# Swapping side chains in a minibinder against a Caenorhabditis remanei F-box associated domain-containing protein

Our target was an F-box associated domain-containing protein from Caenorhabditis remanei.

Target sequence: MSQFFVQNLDYIVITNAALLTLDDLLLMNVSEIQIDKTRMIEKDFNRFLKHWIAGSNPRLKYLWIGGRGTDDDREECERKLLNEIDHRKIPDEEKRTCVRHMGSYAEHMESVLGGFYIRRKDGTEAIVLSKNHFFHLILQELVNV

Starting minibinder, our first template: RPSPDAFLAHLVYIIFKFAEDNGGKDITAKEFQALYSKHMKEADDKFSDEDKAYIQQQADAYLKSLEEEEARAAQ

Modelled complex:
Amino acid sequence: MSQFFVQNLDYIVITNAALLTLDDLLLMNVSEIQIDKTRMIEKDFNRFLKHWIAGSNPRLKYLWIGGRGTDDDREECERKLLNEIDHRKIPDEEKRTCVRHMGSYAEHMESVLGGFYIRRKDGTEAIVLSKNHFFHLILQELVNV
Amino acid sequence: RPSPDAFLAHLVYIIFKFAEDNGGKDITAKEFQALYSKHMKEADDKFSDEDKAYIQQQADAYLKSLEEEEARAAQ
Repeated sequence: MSQFFVQNLDYIVITNAALLTLDDLLLMNVSEIQIDKTRMIEKDFNRFLKHWIAGSNPRLKYLWIGGRGTDDDREECERKLLNEIDHRKIPDEEKRTCVRHMGSYAEHMESVLGGFYIRRKDGTEAIVLSKNHFFHLILQELVNV
Repeated sequence: RPSPDAFLAHLVYIIFKFAEDNGGKDITAKEFQALYSKHMKEADDKFSDEDKAYIQQQADAYLKSLEEEEARAAQ
């Protein structure tokens, strides 16, 4: 199956990540990662977040992961994702704007609704969002109110 | 000067947002053609002929893969 795969020093983009493992993700030393059609589940992303909090992926500022199947119970997904992770809930109605600049080509602006603050061991804050098919990790530095 | 890889990454971002906005449903070949044509038209004057050929080659390969998946699913 052909796929888009875009990689350079700043970003990795994969449209079909069926063979991607957690170890592969932990080795991606870039600022932006966007992957789809992964076979990883919430337990794997919980482990990723624990590694990130402990200091992995030091350049990472934006992670978007889709294609995780459907989950009709949002709260259960959030509980699995954040298991044993200190976090602070952001009110569901609170909107923020994430601003990214993709390789000088375009500025991407997207709305971030709700989510959870987590903190890396060095004090860096990020927002975690989990929706039916999508998981986001977005560093606070990319988010404007 | 934007790189052709940055344009392709931007295009994939649009594809992902399209899927997110449509309940996680994969983009169809027809929908991809429409998105690609629109975004390439807007970017046409930003790239050399060589870069445009590279972008087109990558888009054609992805389009072909979508068409093959749709043909298999129809059987």

Nothing here was measured at the bench; every structure and every effect on binding was predicted by a model.

## 1. A6V+H10L

We began in the binder's first helix. Ala6 made a backbone hydrogen bond to the target's Tyr11, while His10 lay against target Tyr105, Ala106 and His108, hydrogen-bonding to the last. In the presence of A6V+H10L, predicted binding was diminished. The model could not place this mutant with confidence. Leucine cannot make histidine's hydrogen bond, which may have mattered, but valine could share the blame.

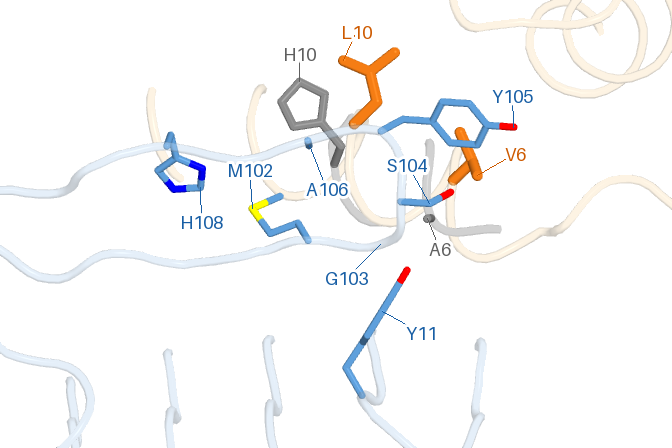
H10L and A6V near target Tyr11, Tyr105 and His108, with old side chains gray, new ones orange and target residues blue. Only one of the repeated predictions is pictured each time, with dashes for its possible hydrogen bonds; the description keeps to bonds found in a majority of the models.

## 2. A6W+F47S

Here Ala6, the partner of target Tyr11, changed along with Phe47, a binder loop residue resting on target Tyr105. By the model's account, A6W+F47S compromised binding. No reliable complex emerged. Tryptophan may have been too bulky, or serine too small to cover the tyrosine ring.

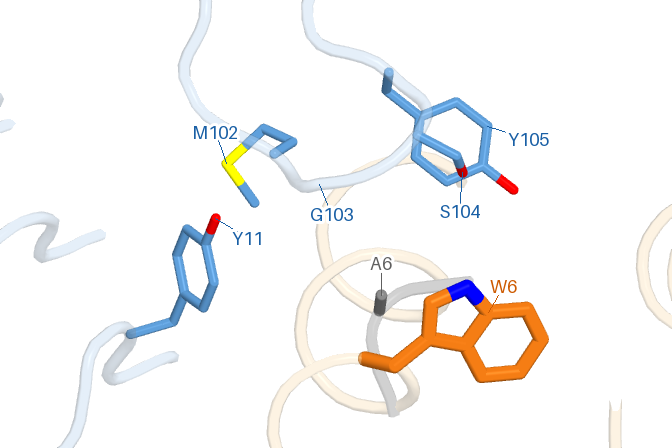
A6W beside target Tyr11, Met102 and Tyr105.

## 3. S48N

Next came the binder's Ser48, a loop residue with no lasting hold on the target. The S48N mutant was predicted to associate about as readily as the template. Asparagine found no partner either, as you might expect of a modest polar swap outside the interface, so we kept serine.

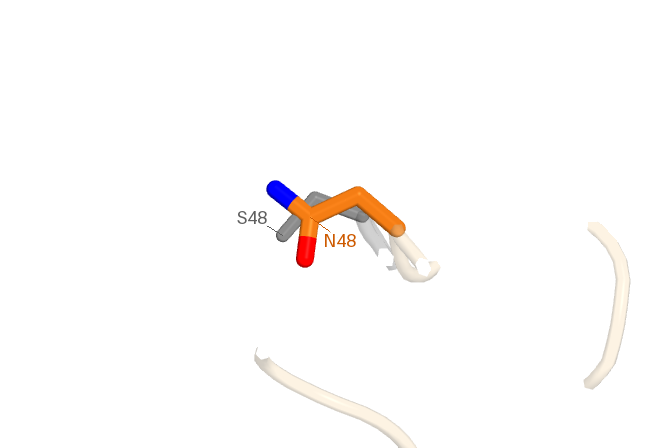
S48N, with no target residue close enough to draw.

## 4. L11W+F16H

Back in the first helix, Leu11 only grazed the target's Phe4, whereas Phe16 sat against target Thr15, Gln34, Ile35, Asp36 and Trp64. A note on L11W+F16H: it weakened predicted affinity. The binder's position became uncertain. A polar ring may have been a poor fit at 16, though the large tryptophan at 11 was another suspect.

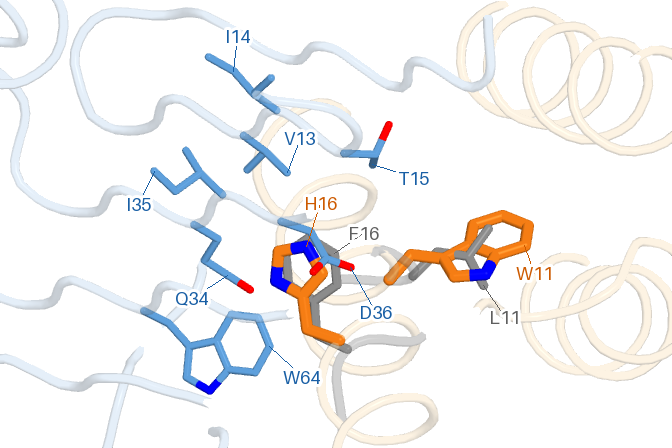
F16H and L11W with target Val13, Thr15, Gln34, Asp36 and Trp64.

## 5. D5V+L11Y

This mutant altered Asp5, which leaned on the target's Val6, and Leu11, at the fringe of target Phe4. With D5V+L11Y present, modelled binding was reduced, and there was no dependable structure to inspect. Aspartate often stabilizes the start of a helix, so losing it could have hurt, as could another aromatic ring at 11.

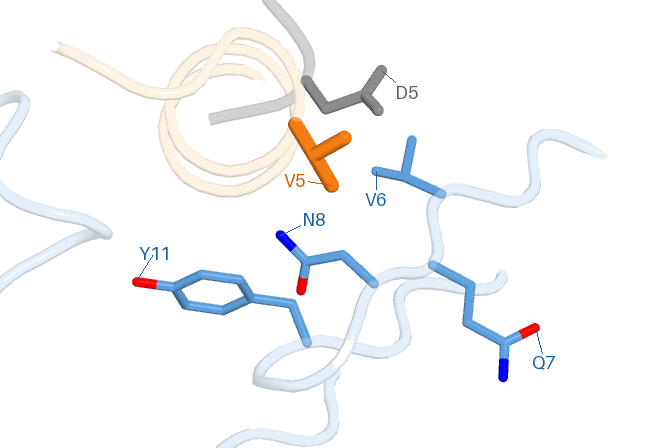
D5V near target Val6, Asn8 and Tyr11.

## 6. F16Y

Now we had a lone swap, adding a hydroxyl to the binder ring that met the target's strands around Gln34 and Trp64. According to the prediction, F16Y impaired binding. The model no longer settled on a bound arrangement. This time we could assign the effect to position 16, and I would infer that the site had little room for a longer, rigid, polar-tipped ring.

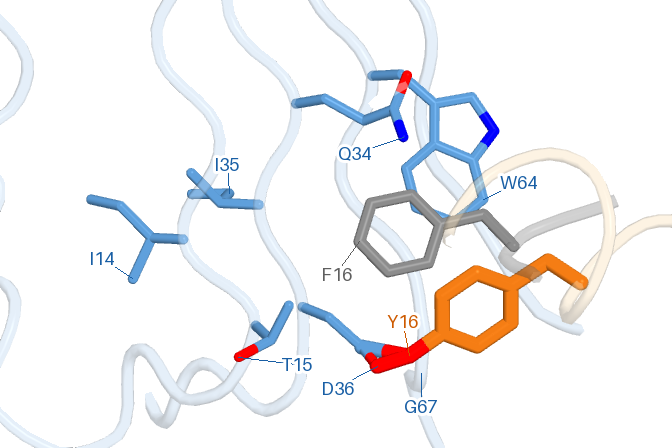
F16Y among target Thr15, Gln34, Ile35, Asp36 and Trp64.

## 7. H10P+Y62L

The binder's His10 hydrogen-bonded to target His108, and Tyr62, in the third helix, covered target Gln3 and Phe4. The H10P+Y62L mutant was expected to associate less readily than the template. It gave no trustworthy docking. Proline would remove that bond and could disrupt the main binding helix, although the lost ring at 62 may also have counted.

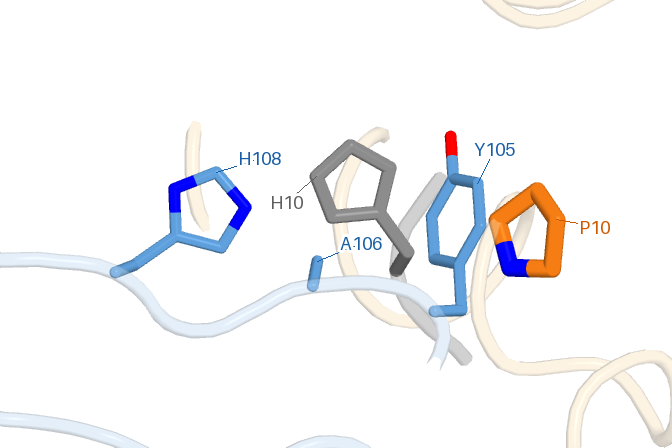
H10P facing target Tyr105, Ala106 and His108.

## 8. A6I+D26E

We returned to Ala6, beside target Tyr11, together with the binder's loop residue Asp26, which formed a salt bridge to target Lys37. As for A6I+D26E, it lowered computed affinity. Again, the placement was unreliable. Glutamate kept the charge but lengthened its reach, and isoleucine was another larger hydrophobe at 6; we could not separate their effects.

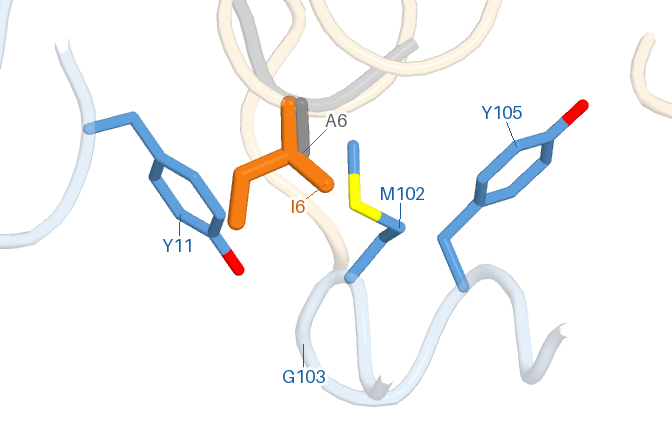
A6I next to target Tyr11, Met102 and Tyr105.

## 9. D5W+Y62M

These swaps replaced Asp5, against the target's Val6, and Tyr62, against its Gln3 and Phe4. In the presence of D5W+Y62M, predicted binding fell. The model offered no convincing complex. Both mutants lacking Asp5 had now fared poorly, as had both lacking a ring at 62, but always with a second swap involved.

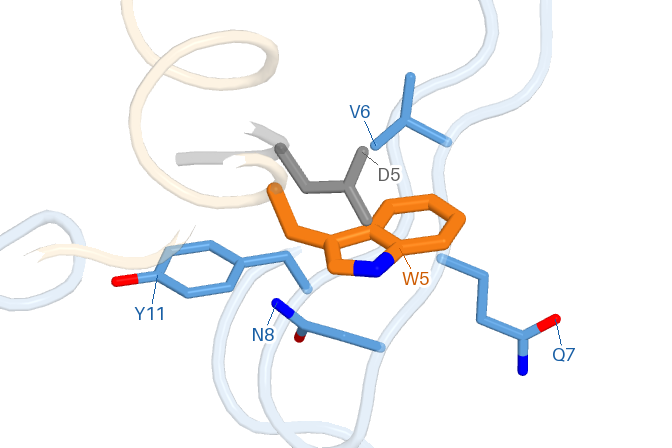
D5W alongside target Val6, Gln7 and Tyr11.

## 10. F16M

Consider again the binder's Phe16, set against target Thr15, Gln34, Ile35, Asp36 and Trp64. By the model's reckoning, F16M greatly boosted binding, and this mutant became the template.

Methionine gave up target Thr15, kept the other partners and reached target Phe134. Elsewhere, binder Ala6 gained target Tyr105, binder Leu8 gained target Val6, and binder Tyr13 traded target Arg100 for Trp64. A flexible, nonpolar chain probably fitted this surface better than the rigid rings of phenylalanine, tyrosine or histidine, letting the helix settle.

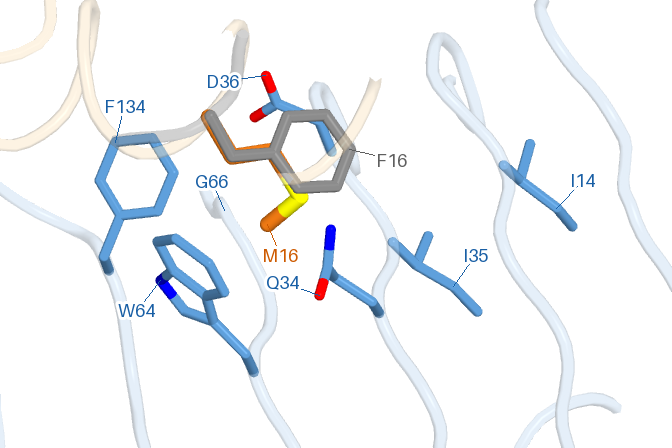
F16M with target Gln34, Ile35, Asp36, Trp64 and Phe134.

## 11. A19W+E20V

Further along that helix, Ala19 touched the target's Phe134. Glu20 hydrogen-bonded to target Trp64 and His136, made a backbone hydrogen bond with target Asn132, and lay against target Lys131 and Phe134. The A19W+E20V mutant was predicted to associate far less readily than the template. A well-defined complex was lost. Valine could not supply glutamate's side-chain bonds, and tryptophan may have crowded a spot where alanine fitted.

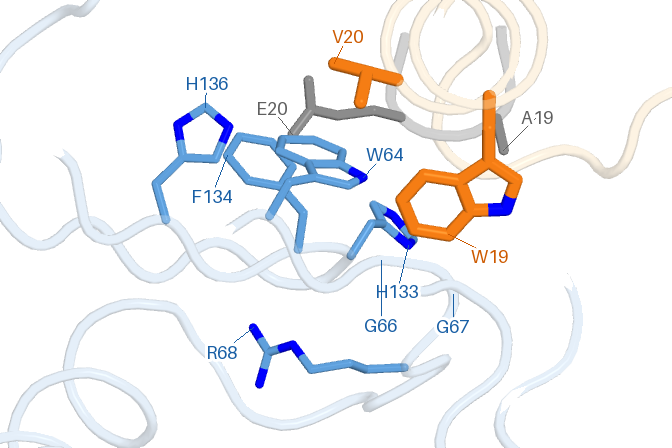
E20V and A19W near target Trp64, Phe134 and His136.

## 12. F32H+Y62F

Phe32, in the binder's second helix, rested on target Phe4, while Tyr62 now spanned target Ser2, Gln3, Phe4 and Thr15. On F32H+Y62F, the verdict was that predicted affinity stayed about as it was, so the template stood.

His32 made no steady contact, and Phe62 retained only target Phe4 and Thr15. Binder Leu8 and Ala43 lost contacts, and binder Lys17 came near the like-charged target Lys131. Apparently the Phe32 contact and the Tyr62 hydroxyl were both dispensable.

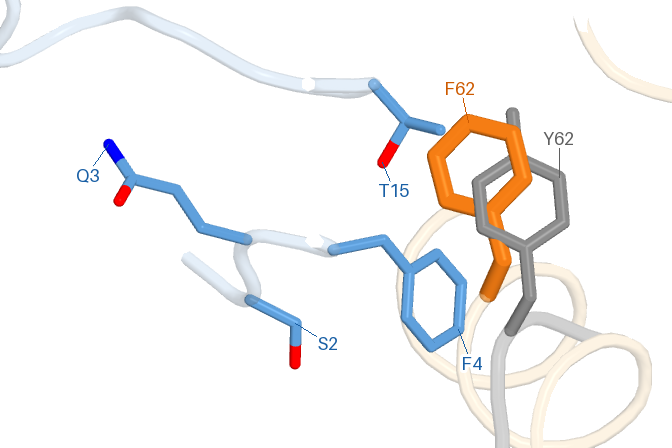
Y62F beside target Ser2, Gln3, Phe4 and Thr15.

## 13. Y13W+M16S

The binder's Tyr13 lay against target Trp64 and His108 and hydrogen-bonded to target Glu110; Met16 occupied the neighboring patch, from target Gln34 to Phe134. With Y13W+M16S in place, modelled binding was sharply diminished. The model could not position the binder reliably. Serine probably left that patch underfilled, and tryptophan lacked tyrosine's hydroxyl; either could have been costly.

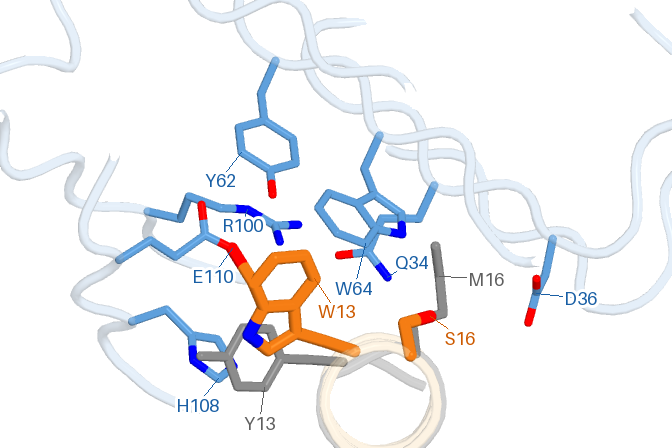
Y13W and M16S among target Gln34, Trp64, His108 and Glu110.

## 14. K46L

Lys46, late in the binder's second helix, leaned on target Tyr105. According to the model, K46L was roughly neutral for binding, and we did not carry it forward. Leucine kept that contact, suggesting that lysine's carbon chain had made it, rather than its charge. Binder Leu8 slipped off target Val6, and binder Tyr62 off target Thr15, without evident cost.

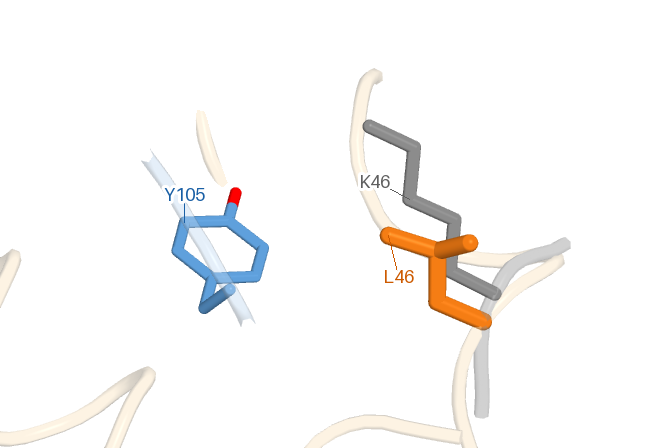
K46L against target Tyr105.

## 15. A6D+I14E

By now the binder's Ala6 rested on target Ser104 and Tyr105, while Ile14 had no steady partner. The A6D+I14E mutant was predicted to associate more readily than the template, and replaced it.

Asp6 hydrogen-bonded to the target's Tyr11 and Ser104 backbone, and nestled against its Met102 and Gly103. Glu14 stayed out of contact, and binder Leu8 lost target Val6. A short hydrogen-bond acceptor plausibly suited position 6 better than valine, isoleucine or tryptophan had. Still, glutamate may have helped by replacing a hydrophobe outside the interface, so the credit belongs to the pair.

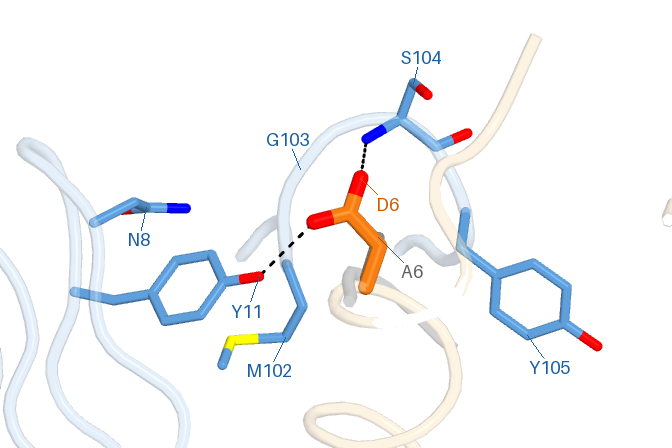
A6D with target Tyr11, Met102, Gly103 and Ser104.

## 16. D6Q+Y13N

This pair changed the binder's Asp6, bonded to target Tyr11 and Ser104, and Tyr13, which met target Trp64, His108 and Glu110. The note for D6Q+Y13N was that it greatly weakened predicted affinity.

Gln6 merely brushed its neighbors. Asn13 touched target Gln34 and hydrogen-bonded to target Arg100 and His108, but abandoned Trp64 and Glu110. Binder Lys17 also lost target Trp64, and binder Asp21 lost its salt bridge to target Lys131. The new bonds apparently could not offset these losses, though we cannot say which swap cost more.

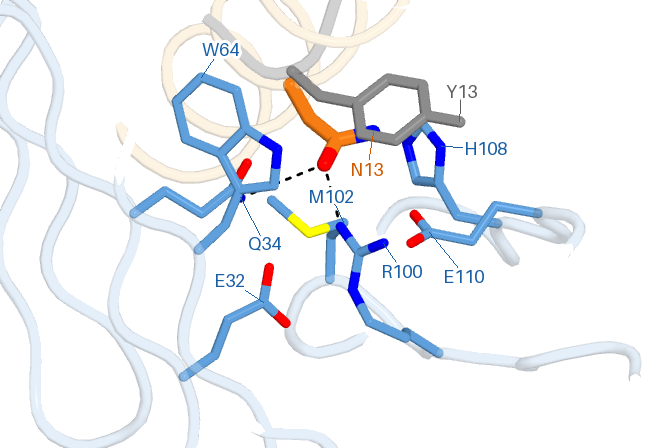
Y13N near target Gln34, Trp64, Arg100, His108 and Glu110.

## 17. D44S+S65G

Asp44, in the binder's second helix, had no steady target contact. Ser65, in the third, touched target Ser2 and hydrogen-bonded to its backbone. In the presence of D44S+S65G, predicted binding was enhanced, and both swaps entered the template.

Ser44 remained out of contact, and Gly65 only skimmed target Met1 and Ser2. However, binder Tyr62 gained target Ser2 and Gln3, and binder Leu66 gained target Ser2. Removing a side chain may have let the target's N-terminus lie closer, but neither swap was tested alone.

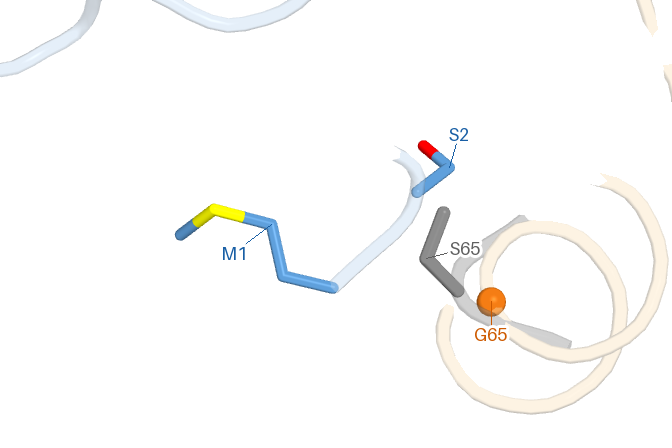
S65G next to target Met1 and Ser2.

## What this target wants from a binder

That last template was the best overall. It carried A6D+I14E+F16M+D44S+S65G and was predicted to bind far better than the start, with a confidently modelled interface.

Final sequence: RPSPDDFLAHLVYEIMKFAEDNGGKDITAKEFQALYSKHMKEASDKFSDEDKAYIQQQADAYLKGLEEEEARAAQ

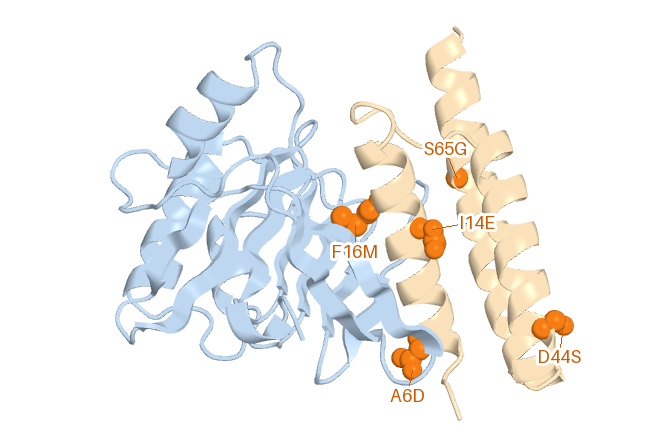
The final complex, with the target pale blue, the binder pale orange and side chains that differ from the start as orange spheres.

So what did the predictions favor? Above all, they favored a first helix laid across the target's strands, with flexible, nonpolar methionine at binder position 16, near target Trp64 and Phe134. That was the only gain traced to a single swap. Paired swaps supported a short acceptor, Asp6, for target Tyr11 and Ser104; His10 for target His108; Tyr13 for target Trp64 and Glu110; and a small Ala19 beside the hydrogen-bonding Glu20.

Around that core, binder Phe7, Phe47 and the carbon chain of residue 46 covered target Tyr105, while binder Val12, Ile15 and an aromatic ring at 62 met target Phe4. Binder Lys17, Asp21 and Asp26 formed salt bridges to target Glu110, Lys131 and Lys37, respectively. Binder positions 32, 46 and 48 tolerated the swaps tried.

The clearest thing to avoid was tyrosine at binder position 16. With less certainty, because these swaps came in pairs, the predictions also disfavored histidine or serine there, larger hydrophobes or glutamine at 6, big rings at 11 or 19, proline in the binding helix, and giving up Asp5, His10, Tyr13 or Glu20.